Fitting an antibody to a MerR family regulator

A phenylalanine on a short loop between two helices is the landmark of this site, with oily side chains and a few charges around it. The target is a MerR family transcriptional regulator from Bacillales, possibly just one domain, and the binder is an antibody Fv. All structures and outcomes here are computed, so each change in binding is a prediction and none is a measurement.

Target sequence: MFRIGDFSKLAQISVRMLRHYDKLALIKPVKIDATTGYRYYEARQLEDVERIRELQSMGFSLKEIKWIFEQSDEKQALFFAL

Starting design: VH: QVQLVQSGAEVKKPGSSVKVSCKASGGSSDDYGISWVRQAPGQGLEWMGWISIPDGRTNYAQKFQGRVIITADESSNTAYMELNSLKSEDTAVYYCAKRREVPLEELFDSPGLALDIWGQGTMVTVSS VL: DIVLTQTPLSLPVSLGDQASISCRSSQSLLNSNGNTFFHWYLQKPGQSPKLLIYKVSNRFSGVPDRFSGSGSGTDFTLKISRVEAEDLGVYFCSQNRDLARATFGAGTKLELK

Predicted starting complex, target first:
Amino acid sequence: MFRIGDFSKLAQISVRMLRHYDKLALIKPVKIDATTGYRYYEARQLEDVERIRELQSMGFSLKEIKWIFEQSDEKQALFFAL
Amino acid sequence: QVQLVQSGAEVKKPGSSVKVSCKASGGSSDDYGISWVRQAPGQGLEWMGWISIPDGRTNYAQKFQGRVIITADESSNTAYMELNSLKSEDTAVYYCAKRREVPLEELFDSPGLALDIWGQGTMVTVSS
Amino acid sequence: DIVLTQTPLSLPVSLGDQASISCRSSQSLLNSNGNTFFHWYLQKPGQSPKLLIYKVSNRFSGVPDRFSGSGSGTDFTLKISRVEAEDLGVYFCSQNRDLARATFGAGTKLELK
């Protein structure tokens, strides 16, 4: 598991944007420490950041990307085949 | 209705820079993209680049890579296009444009992916 | 990059004529999801471009039915069944197959003889 600062560096995305993704329920930390409040992420979530970036590069808004992620796996694969 | 309002005309000397603003108003979203398109006198439209708001990711046309800087101020809903090392052939009207919001289920079936909201244009004249 | 080639570049007409404008793409614009993100714009003198036809053949809101778009793959056509004075201006084809990144044709000036 990675704290948000380490995950930010690995994903090459700002801490501000990671907090924004959490607020939008696009990517949520897998754990928030109840005592410290630290947010933790897993390595598999790096793939989710790359999927968001790919769809953003196509001109989709974050709201539209959230809707796409709510679709079936088959339908999501069609969006990434663009 | 979303409106895009651009800054006023500018006269610049070769080798200088210009920064054009584009303010979005009347929309409900704080999550959108702005494209910049220019048109030299009597010529066609030329896509320069794009910026995503709020995250500031950009994509530039190869022709302008290294000379164009597109930025945004989310708090004021304003995008900026800066073009450096100006030459006389950069004399053009510069437009900002965006696509409209549509119901999500209509995303691919509607005009929502075409640029259908355009600013009024900003004339930039580069002359000595 | 995808290049759009419009013909003709100038189209002189009389009012009431039928007009036809072609646009050819250097690559197929058919996306794997079955969409073709190809559009027509009209720019009147002193104005910003206005969307006219989207996704090959769909008229934008308020566009008269004398305008029709057709084509597929690499070859596209805009037709005006009876030209009116308000139709004069420069017509641009456009594609955004990769969605955010767009390209435009050089334009066709529809003008009176």

Numbering runs sequentially along each chain. Binder residues are marked heavy-chain or light-chain, and unmarked residues, such as the landmark F60, are the target's. Each variant is built on and compared with the incumbent, the best design so far.

1. Problem: What does light-chain D98E, in CDR-L3, do? Solution: The variant ranks about level, and the incumbent stays. The aspartate only grazes S57 and M58, and the longer glutamate grazes S57. Neither acid finds a charged partner, so the extra reach probably has little to offer.

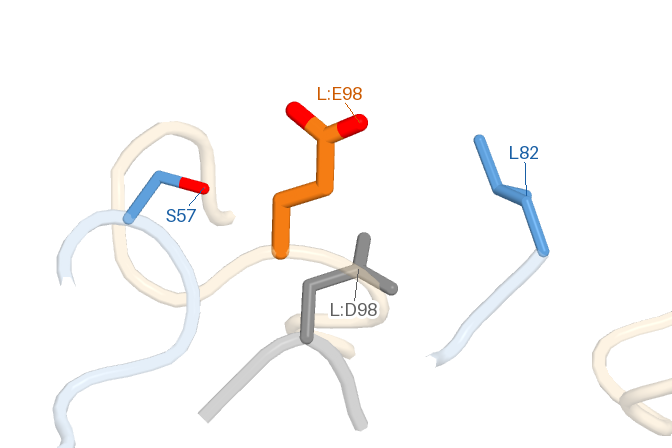
Light-chain D98E with target S57 and L82; close-ups show the old side chain in gray, the new one in orange and target residues in blue. Throughout, dashed lines are the polar contacts of just the one model drawn; the discussion ignores those that don't recur across predictions.

2. Problem: How do heavy-chain P54W, D55K and R99D fare together? Solution: They give a far poorer predicted binder and are dropped. In CDR-H2, the proline rested on L62, while the aspartate touched M17 and hydrogen-bonded to Q56. In CDR-H3, the arginine bonded to the G59 backbone and formed a salt bridge with E64. The variant has no reliable placement. An acid facing E64 could be repelled, but the added bulk or the other charge reversal could also be responsible.

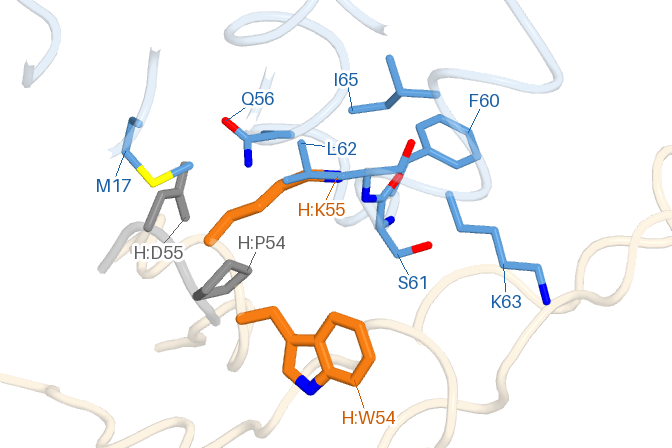
Heavy-chain P54W and D55K, overlaid on the incumbent's pose, with target M17, Q56 and L62.

3. Problem: What follows from heavy-chain L104V and L107F with light-chain L99D? Solution: The modelled interaction holds about steady, and none is kept. In CDR-H3, the first leucine lay against E64 and W67, whereas valine meets W67, I68, Q71 and F79. The second touched F60 and E64, whereas phenylalanine meets F60, F79 and L82. The CDR-L3 aspartate gives up leucine's packing against M58 and F60 and merely skims S57 and M58. Gains and losses may cancel.

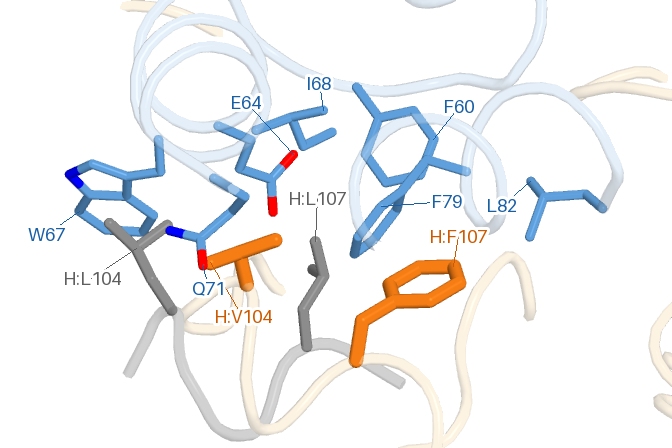
Heavy-chain L104V and L107F among target F60, W67, I68 and F79.

4. Problem: What comes of heavy-chain F108Y, in CDR-H3? Solution: The ranking hardly moves, so phenylalanine stays. Its ring touches F60, F79 and L82, while tyrosine's lies against L78 and F79, and heavy-chain L107 picks up I68 and F79. The added hydroxyl finds no hydrogen bond, and the change seems to trade one oily fit for another.

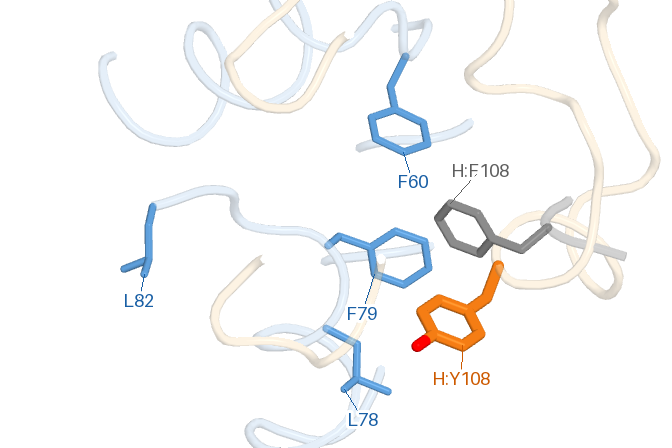
Heavy-chain F108Y beside target F60, L78, F79 and L82.

5. Problem: How does heavy-chain D55Y compare? Solution: It is a similar predicted binder and is not adopted. Tyrosine keeps the M17 contact, spreads onto H20 and L62, and hydrogen-bonds to H20 instead of Q56. Meanwhile heavy-chain P54 loses L62. The position apparently accepts a ring and does not need a negative charge.

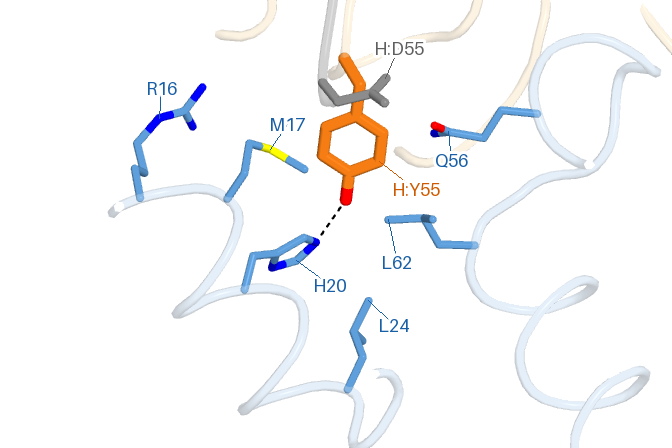
Heavy-chain D55Y with target M17, H20, Q56 and L62.

6. Problem: What happens with heavy-chain R99Y and L104A plus light-chain D98S? Solution: The variant ranks far lower and is discarded. No dependable pose emerges. Tyrosine cannot replace the arginine's salt bridge to E64, alanine offers W67 much less surface than leucine, and serine replaces a marginal contact. Both poorly placed variants so far lack heavy-chain R99, which suggests that it matters, although neither isolates it.

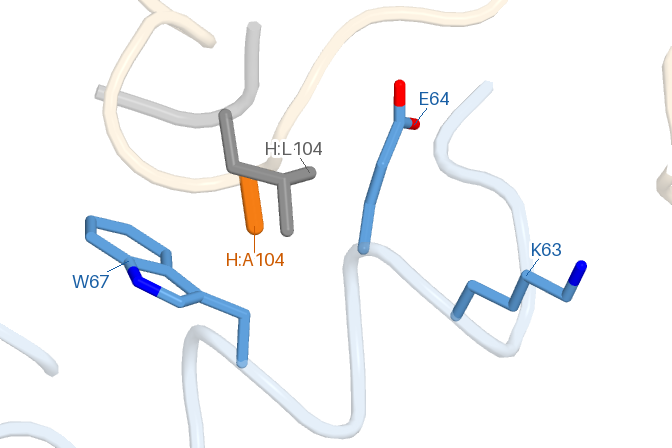
Heavy-chain L104A near target K63, E64 and W67.

7. Problem: What is the effect of heavy-chain F108L? Solution: The modelled interaction gets stronger, and this variant becomes the incumbent. Leucine keeps F79 but gives up F60 and L82. Around it, heavy-chain L107 gains F79, heavy-chain L104 gains K63, and light-chain N33 bonds to the L78 backbone, though heavy-chain W50 loses Q56. A smaller but still oily side chain may let the neighboring loops settle better than either ring does.

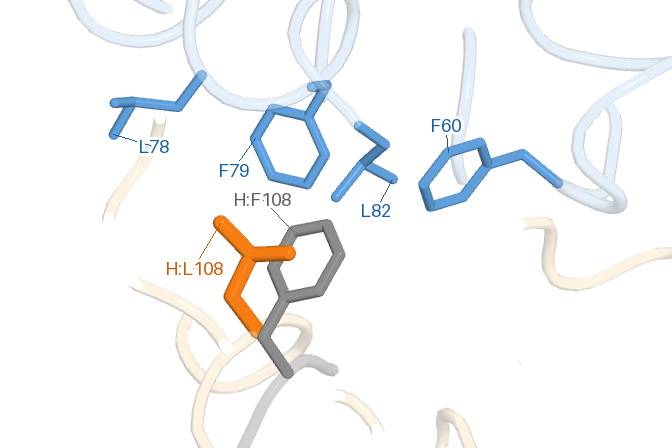
Heavy-chain F108L with target F60, L78, F79 and L82.

8. Problem: What does light-chain D98E do in this background? Solution: Predicted binding is essentially unchanged, and the aspartate remains. It now rests against M58, which glutamate only brushes, while light-chain L99 gains contact with M58. One neighbor seems to cover for the other.

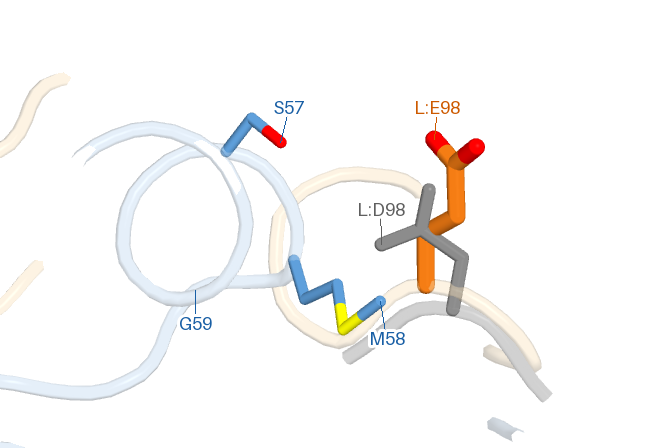
Light-chain D98E near target S57, M58 and G59.

9. Problem: Where does heavy-chain L108T lead? Solution: The modelled interaction gets weaker, so leucine is retained. Threonine scarcely reaches F79, the pose moves, and light-chain N33 loses its hold on L78. New contacts with M17, S57 and M58 evidently do not compensate. Threonine is probably too short and polar for a patch that accommodates leucine and aromatic rings.

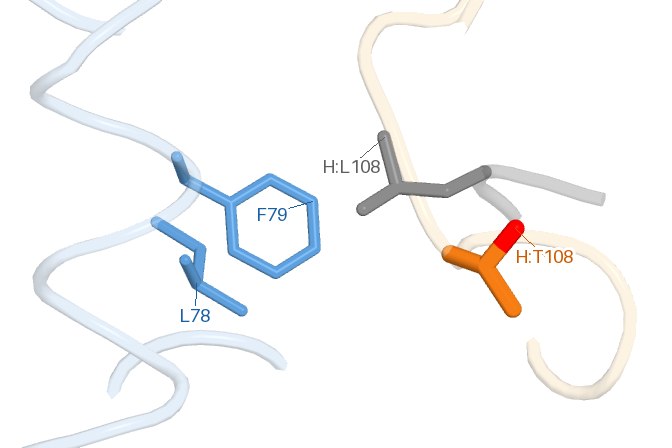
Heavy-chain L108T beside target L78 and F79.

10. Problem: How does light-chain L99F fare? Solution: It ranks alongside the incumbent, which stays. Leucine touches G59 and F60 and makes a backbone hydrogen bond with M58. Phenylalanine lies against M58 and F60 without that bond. Heavy-chain L113 gains F60, but CDR-L1 loses contacts with A81 and L82, so the larger side chain appears only to redistribute the fit.

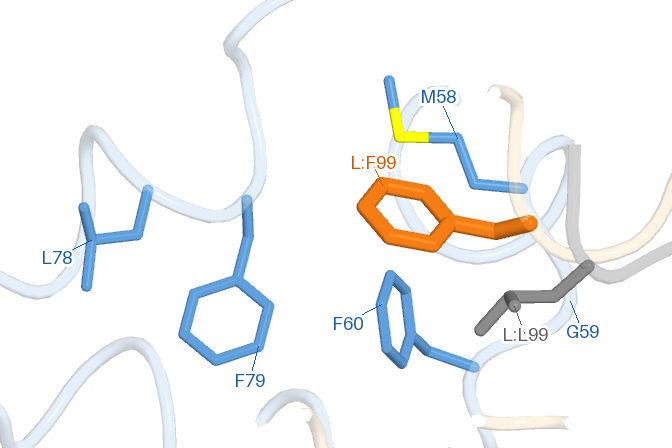
Light-chain L99F with target M58, G59 and F60.

11. Problem: What results from light-chain A100P, in CDR-L3? Solution: This is a better predicted binder and takes over as incumbent. Alanine's backbone hydrogen bond with M58 gives way to a proline ring pressed against S57. Heavy-chain W50 moves from G59 to S57, heavy-chain P54 gains M17, and heavy-chain R57 bonds to the R53 backbone, although bonds to Q56 and K63 are lost. Proline restricts the backbone and may hold the loop in a useful shape.

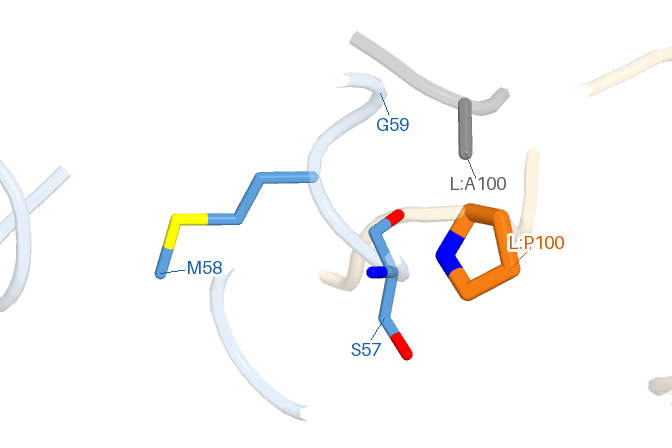
Light-chain A100P near target S57, M58 and G59.

12. Problem: What about light-chain P100G? Solution: The modelled interaction gets much weaker, and proline stays. Glycine replaces the packing against S57 with a backbone hydrogen bond to it. With no side chain and far more freedom, it plausibly costs the loop both surface and shape.

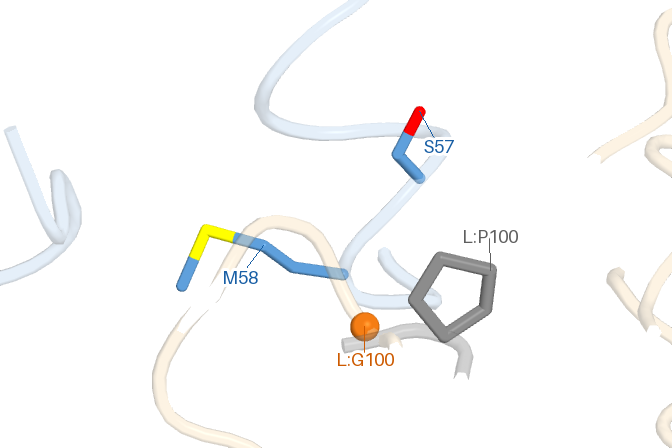
Light-chain P100G with target S57 and M58.

13. Problem: And light-chain P100Y? Solution: It ranks far lower and is set aside. Tyrosine touches S57 just as proline does. Elsewhere, heavy-chain R57 stops packing against R53, while contacts with Q56 and L82 appear. These shifts do not explain so large a drop, though excess bulk or lost backbone restraint might.

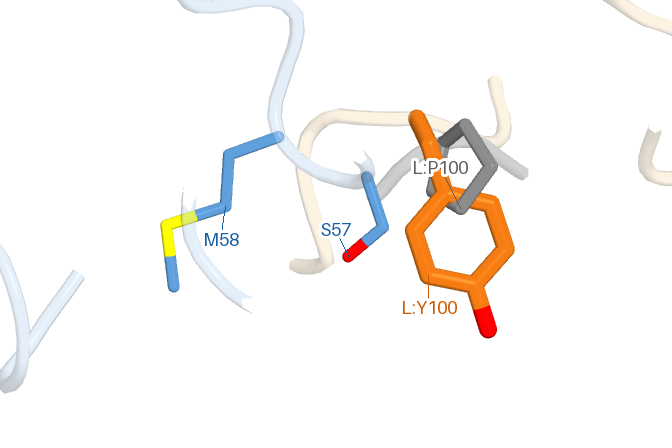
Light-chain P100Y with target S57 and M58.

14. Problem: What do heavy-chain S29D and S110Q do together with light-chain F37L? Solution: The result is a far better predicted binder, and all three carry forward. In CDR-H1, serine only grazed S61, whereas aspartate hydrogen-bonds to it and forms a salt bridge with K63, despite the like charge of nearby E64. In CDR-H3, glutamine reaches F60, where serine had no steady contact. In CDR-L1, leucine gives up most of phenylalanine's contact with L82. Heavy-chain D31 also gains a bond to H20. The salt bridge is an appealing explanation, but no change can be credited alone.

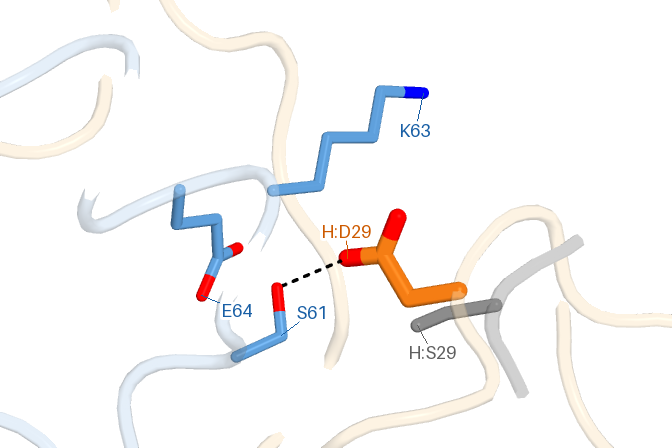
Heavy-chain S29D with target S61, K63 and E64.

15. Problem: How does heavy-chain L104D turn out? Solution: Predicted binding becomes far weaker, and the incumbent stands. Leucine lay against E64 and W67, and with aspartate the antibody has no trustworthy placement. A negative charge probably suits neither the neighboring acid nor the tryptophan's nonpolar face. That fits the earlier tolerance of valine, albeit alongside other changes.

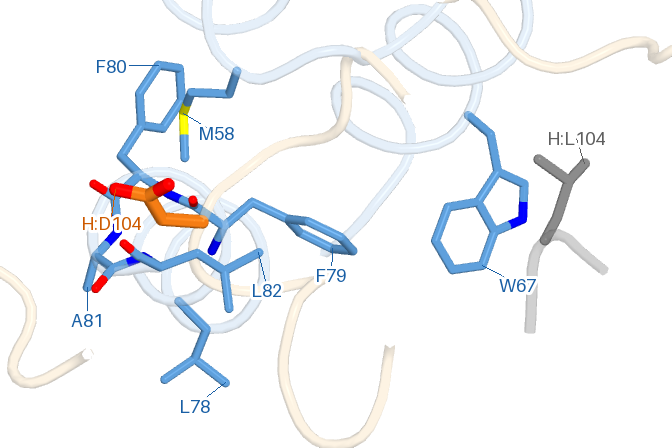
Heavy-chain L104D, overlaid on the incumbent's pose, with target W67, L78 and F79.

The best design overall is variant 14, which carries heavy-chain S29D, F108L and S110Q with light-chain F37L and A100P. It ranks far higher than the start, and its interface is predicted with confidence.

Final design: VH: QVQLVQSGAEVKKPGSSVKVSCKASGGSDDDYGISWVRQAPGQGLEWMGWISIPDGRTNYAQKFQGRVIITADESSNTAYMELNSLKSEDTAVYYCAKRREVPLEELLDQPGLALDIWGQGTMVTVSS VL: DIVLTQTPLSLPVSLGDQASISCRSSQSLLNSNGNTLFHWYLQKPGQSPKLLIYKVSNRFSGVPDRFSGSGSGTDFTLKISRVEAEDLGVYFCSQNRDLPRATFGAGTKLELK

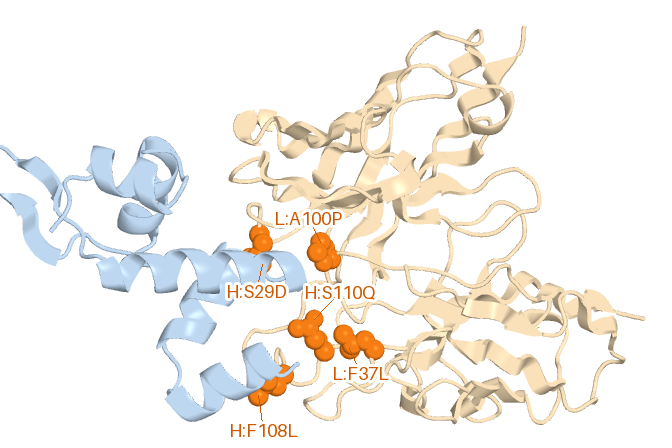
The whole final complex, with the target in pale blue, the binder in pale orange and side chains that differ from the start as orange spheres.

What does this target want? The predictions favor oily side chains at heavy-chain 104, 107 and 108, covering F60, W67, I68, L78, F79 and L82, with leucine the best tried at 108. They favor proline at light-chain 100, against S57. They also support, without isolating them, arginine at heavy-chain 99 for E64, aspartate at heavy-chain 29 for S61 and K63, and glutamine at heavy-chain 110 against F60. Heavy-chain D31 and CDR-H2 complete the modelled interface around M17, H20, Q56 and L62, while heavy-chain 55 and light-chain 98 and 99 allow some latitude.

The predictions argue against aspartate at heavy-chain 104, threonine at heavy-chain 108, glycine or tyrosine at light-chain 100 and, less certainly, giving up heavy-chain R99.